User: A helical tyrosine stands out at this site on the target, a PilT protein domain protein from Metallosphaera, and I have an 89-residue minibinder against it.

Target: MQKNKYFIDSNIFFYAKIGDRKYGECSKKVIRKIYEGEAEGHVDVLVLLEVANALSKFHMKREEITREITAIISLPINIVDVSKEDIVESSEIDLKPYDALHYYVSRKIDARIISADSDFDKFGRVDPCEIDKI

Starting binder: MDELFKALKASSYLRESFKDPERLKKMIKGTAKFLRRKRKEAKKNGTEDSKDYKKLKKRHLEAIKVLSKIAGVSEEELEEVEEIIYGDD

Folding the sequences together gives this model.
């Protein structure tokens, strides 16, 4: 059976970690599907930094942030390197810079973006709470 | 290894799974299939000896070991996992 390819936005990991009231359980399910091999997951290296930054702003201790990042890179998930050329070329996309880079990377690997951020709606966003419908 | 165990146990998205051995077995197989794909990619690209591939392999093999200990998988089940990772197509 052919698995769907997904690019996982940083808010999925963040909402799963903090137990977000709206997206927490849906985000955990997305991560579980990746772990179980039901979906092919991808992130770029900047997603990891975004998660760390968001957890820091949420006042998590440094050691807890390190453990969370360690858990993410231990998932059966593809971690895509980002080049300076990727950053330059993505700057032309009509999204905030980090989102533009993630979208650009997602197109290079033919993956749909899973994100709670509606800014991706014009870019083929998958709602984390609707992952089972796809 | 103690650090990886702490990291996985602290993960909010894995916590409930640690109570369900059948779900853990799916995660072990999922990670094994991921390693199989990465081994084939590294072979195709000539990067089997790269530091990046070796670190990825070590990390995910350790993750399989941690999950297997928690799930209580048998030696026979571990042999099936190794066949997934290293077996021929």
């Amino acid at each position: 059976m052919q698995k769907n390819k997904y690019f996982i936005d940083s808010n999925i990991f963040f909402y799963a970690k903090i137990g977000d009231r709206k997206y927490g359980e849906c985000s955990k399910k997305v991560i579980r599907k990746i772990y179980e091999g039901e979906a092919e997951g991808h992130v770029d290296v900047l997603v990891l930094l975004e998660v760390a930054n968001a957890l820091s702003k949420f006042h998590m201790k440094r050691e807890e942030i390190t453990r969370e990042i360690t858990a993410i890179i231990s998932l059966p998930i593809n971690i895509v390197d980002v080049s300076k050329e990727d950053i330059v070329e993505s700057s032309e996309i009509d999204l905030k810079p980090y989102d533009a880079l993630h979208y650009y990377v997602s197109r290079k690997i033919d993956a749909r973006i899973i994100s709670a951020d509606s800014d991706f709606d014009k870019f083929g966003r998958v709602d984390p709470c609707e992952i089972d419908k796809i | 290894m103690d650090e990886l165990f702490k990291a996985l146990k602290a993960s909010s998205y894995l916590r409930e799974s640690f109570k369900d051995p059948e779900r853990l077995k799916k995660m072990i197989k999922g990670t094994a299939k991921f390693l199989r794909r990465k081994r084939k990619e590294a072979k195709k690209n000539g990067t089997e000896d790269s530091k990046d591939y070796k670190k990825l392999k070590k990390r995910h093999l350790e993750a399989i070991k941690v999950l297997s200990k928690i799930a209580g998988v048998s030696e026979e089940e571990l042999e099936e996992v190794e066949e997934i990772i290293y077996g021929d197509d």

Does the swap R59Q help or hurt?

Expert: It is predicted to hurt. All structures and outcomes here are computed, with no experimental check. In binder helix 4, R59 rests against target I73 and S74, whereas glutamine only grazes I73, probably for lack of reach. The starting binder remains the parent sequence, the best design so far.

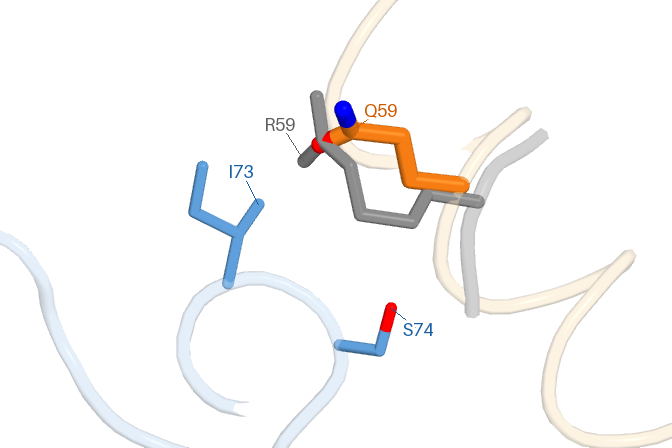
R59Q beside target I73 and S74, with the old side chain gray, the new one orange and target residues blue. Dashes in these pictures mark polar contacts in a single prediction; the description keeps to bonds found in a majority of the models.

User: Y13M/K38E: tighter, looser or the same?

Expert: Looser, as modelled, so both swaps are dropped. In binder helix 2, Y13 lies against target K28 and I31; methionine meets A16, I31 and I72, and binder S12 loses its hydrogen bond to the target A16 backbone. Position 38, in helix 3, bonds to target N78 either way. Losing the ring may unsettle helix 2, but the charge reversal could also matter.

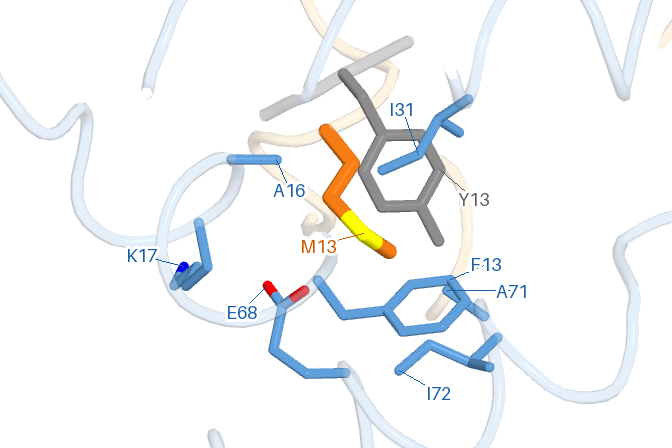
Y13M with target residues including A16, I31 and I72.

User: Is A10S/G30A a better binder than the parent sequence?

Expert: Yes, far better in the prediction, and it becomes the parent sequence. Position 10, in helix 1, keeps its backbone hydrogen bond to target K17. In helix 3, alanine settles against target E36, which glycine only skims. Binder L8 gains contact with target A71, and binder Y13 with target Y35 and L75. Alanine may steady the helix and fill a gap, though neither swap is tested alone.

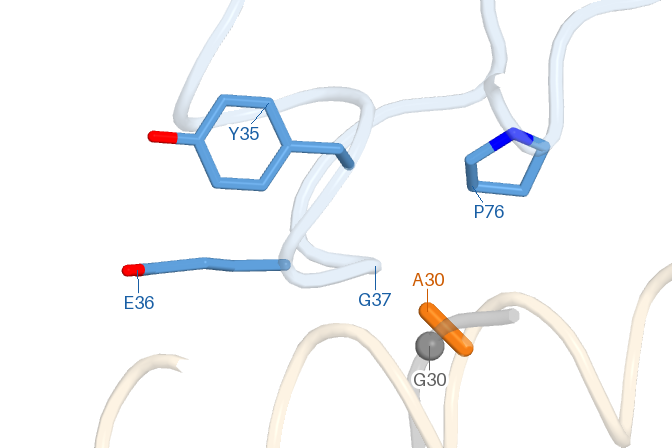
G30A near target Y35, E36, G37 and P76.

User: True or false: L4A/M27L weakens binding.

Expert: True, predicted binding is much weaker, and the parent sequence stays. In helix 1, alanine gives up leucine's faint touch on target T70 and S74. In helix 3, L27 keeps methionine's contact with target Y35 and adds P76. Binder Y13 picks up target F13 and A16, while binder L8 loses target A71 and binder S10 loses its bond to target K17. That suggests a shifted fit, which either swap could cause.

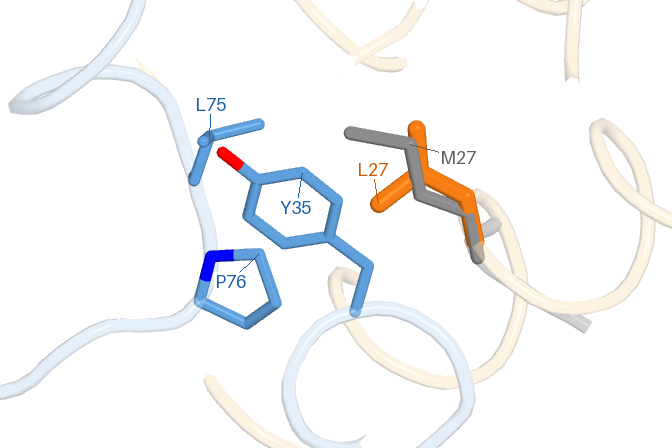
M27L beside target Y35, L75 and P76.

User: Does S11A hold the target more firmly?

Expert: Yes, more firmly in the model, so it joins the parent sequence. Serine in this binder loop brushes target A71, and alanine brushes both A71 and E68. Binder Y13 loses a hydrogen bond to target E68. The spot may prefer a methyl group to a hydroxyl, but these light contacts hardly explain the gain.

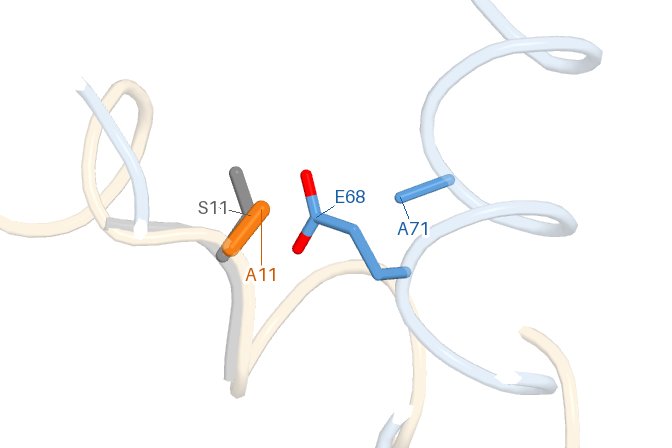
S11A near target E68 and A71.

User: Does binding go down after D52E?

Expert: No, it is predicted to stay level, and D52 is retained. Neither acidic side chain at this helix 4 position makes lasting contact with the target.

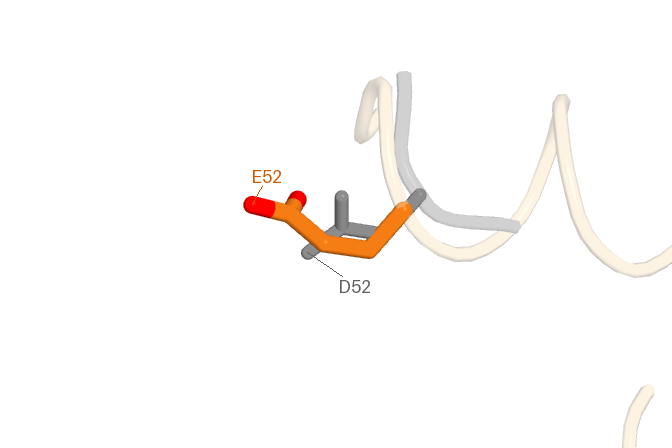
D52E, with no target residue near enough to draw.

User: Would S17P/A63V help or hurt?

Expert: Neither, by the prediction, so the parent sequence stands. In helix 2, proline replaces serine's hydrogen bond to target Y35 with packing. In helix 4, valine presses on target S74, which alanine hardly reaches. Binder E16 gains a salt bridge to target R32, but binder R23 and H60 stop packing against target R32 and S74, respectively. Gains and losses may cancel.

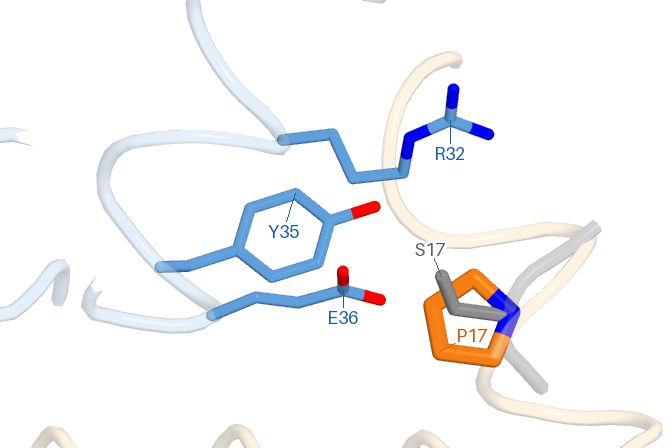
S17P beside target R32, Y35 and E36.

User: What is the verdict on A63V alone?

Expert: About the same computed binding, so it is left out. Valine again meets target S74, while binder H60 loses its packing there and binder L8 loses target A71. The added bulk seems merely to trade contacts.

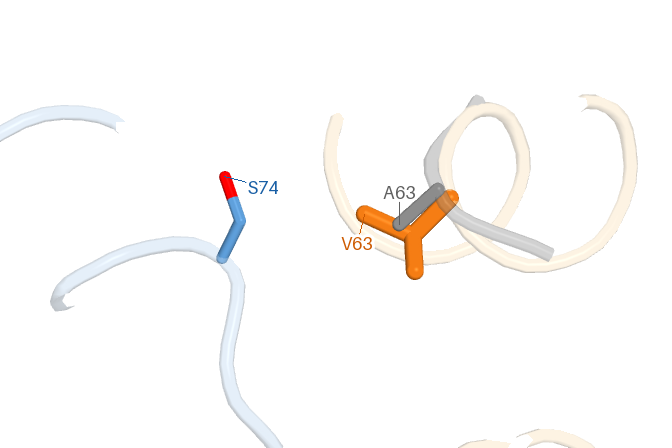
A63V next to target S74.

User: Does the V73L/E80K variant bind better than the parent sequence?

Expert: No, they are predicted to be on par, and neither swap is kept. Binder positions 73, in a loop, and 80, in helix 5, have no stable target contact before or after.

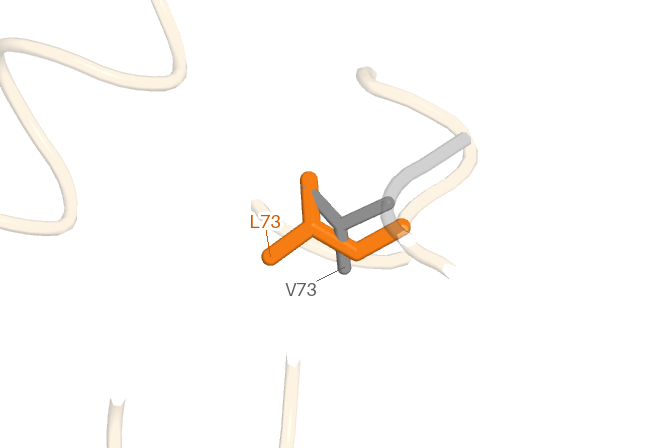
V73L, with no target residue within drawing range.

User: True or false: S12D/S17P makes a weaker binder.

Expert: True, it is modelled as weaker and is discarded. In helix 2, S12 bonds to the target A16 backbone, whereas aspartate only skims A16, K17 and K28. Proline again trades the bond to target Y35 for packing. Binder R23 loses its packing against target R32, and binder Y13 regains its bond to target E68. Since proline is tolerated alongside A63V, S12D is the likelier cause, perhaps because aspartate lacks serine's hydrogen bond donor.

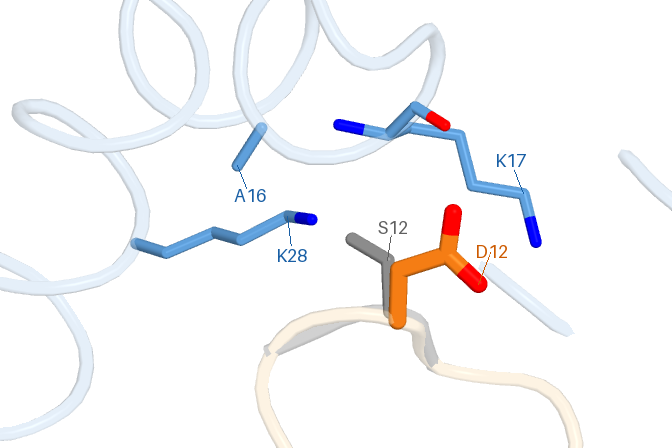
S12D near target A16, K17 and K28.

User: Is the target bound more firmly with D89N?

Expert: No, about as firmly in the prediction, so D89 stays. This is the binder's terminal residue, and neither the acid nor the amide engages the target steadily.

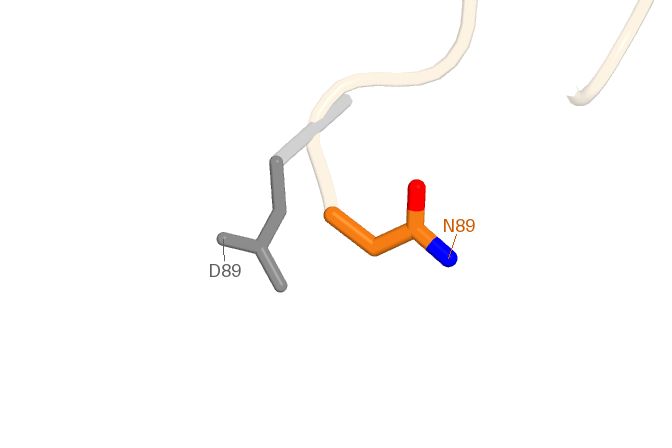
D89N, with no target residue close enough to show.

User: After S10V/R59H, does binding drop?

Expert: Yes, predicted binding drops, and the parent sequence is unchanged. Valine loses the backbone bond from binder position 10 to target K17, only grazing K17, R67 and E68, and binder L8 leaves target A71. Histidine keeps arginine's contacts with target I73 and S74 and adds a hydrogen bond to S74. That points toward valine, whose branching suits helices poorly, although losing arginine may also cost something.

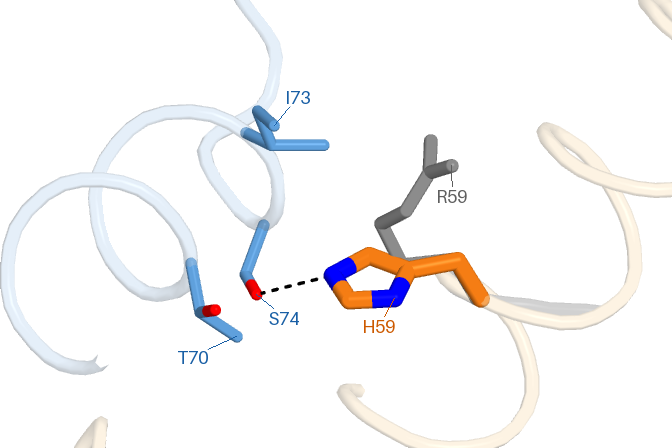
R59H beside target T70, I73 and S74.

User: Does L4T help or hurt?

Expert: Neither, as computed, so L4 remains. Threonine loses leucine's slight contact with target T70 and S74, and binder A7 replaces binder L8 against target A71. This tolerance hints that M27L drives the loss in L4A/M27L, though threonine and alanine may behave differently.

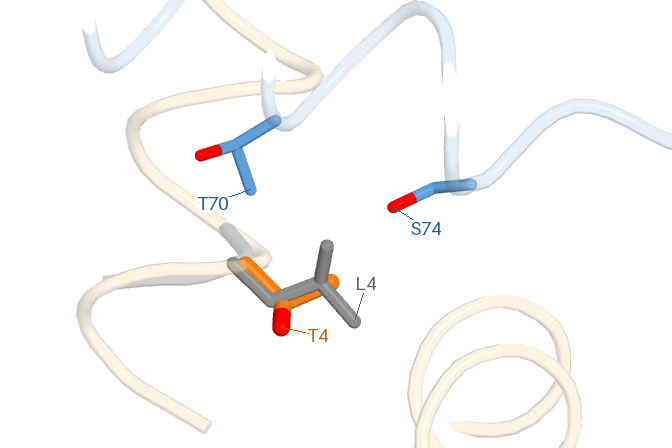
L4T near target T70 and S74.

User: Tighter, looser or the same with V66I?

Expert: The same in the model, and it is not adopted. Neither side chain at this helix 4 position holds on to the target. Binder H60 gains a bond to the target S74 backbone, while binder L8 loses target A71.

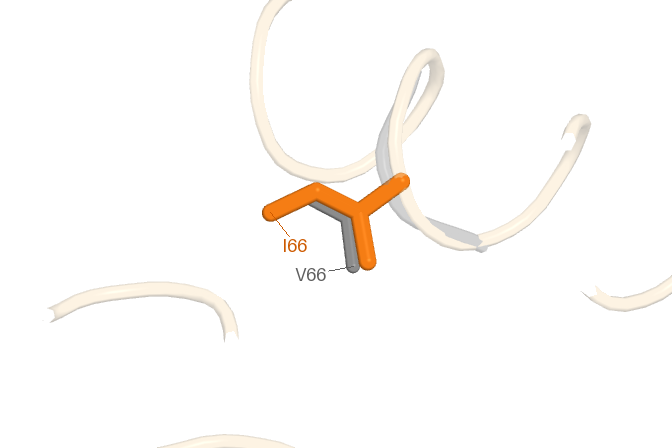
V66I, with no target residue near enough to appear.

User: Is the A7F variant a better binder?

Expert: No, it is predicted to be far poorer, so A7 stays. In helix 1, both side chains sit against target R67 and T70. Binder L8 loses target A71, but neutral variants lose that too, so the contacts don't explain the drop. Plausibly the ring is too large for such a close approach between helices.

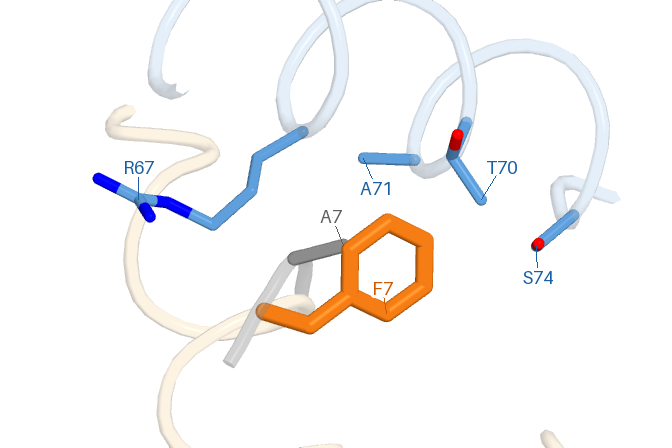
A7F among target R67, T70, A71 and S74.

User: True or false: R23Y weakens the interaction.

Expert: True, it is expected to weaken, and R23 is kept. In helix 3, arginine lies along target R32, despite their like charges, and forms a salt bridge with target E36. Tyrosine merely brushes E36, so the lost bridge and packing probably outweigh any relief from repulsion.

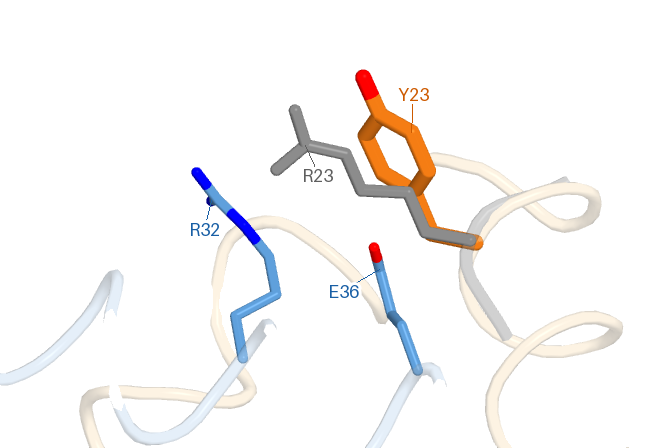
R23Y beside target R32 and E36.

User: Which design comes out best?

Expert: The one carrying A10S/S11A/G30A, which is predicted to bind far better than the start, with a confidently modelled interface.

Its sequence: MDELFKALKSASYLRESFKDPERLKKMIKATAKFLRRKRKEAKKNGTEDSKDYKKLKKRHLEAIKVLSKIAGVSEEELEEVEEIIYGDD

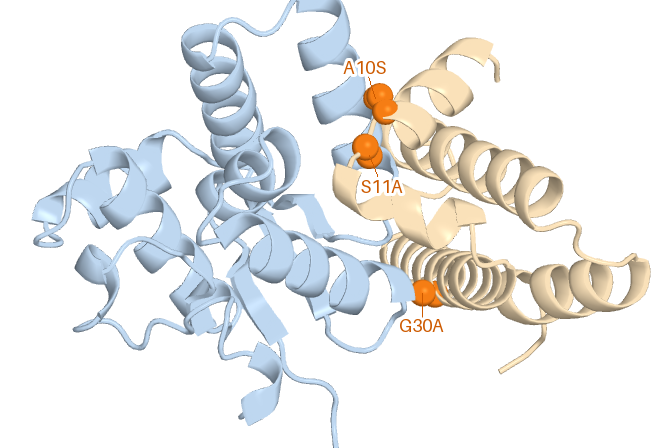
The whole final complex, with the target pale blue, the binder pale orange and the A10S/S11A/G30A side chains as orange spheres.

User: What does this target want from a binder?

Expert: The predictions favor surrounding target Y35 with binder Y13, L14, S17 and M27, with the aromatic Y13 also reaching target K28, I31 and L75. They favor small binder residues at close approaches: alanine at 7, 11 and 30, and serine at 10 and 12, where hydrogen bonds reach target K17 and A16. Arginine suits binder position 23, opposite target E36, and 59, against target I73 and S74. Binder F34, K38 and H60 also contact the target stretch from I73 to N78, though none is varied alone.

The predictions argue against bulk at binder position 7, tyrosine at 23 and glutamine at 59. Y13M/K38E, S12D/S17P, S10V/R59H and especially L4A/M27L are disfavored as pairs. The swaps tried away from the interface leave predicted binding about where it is.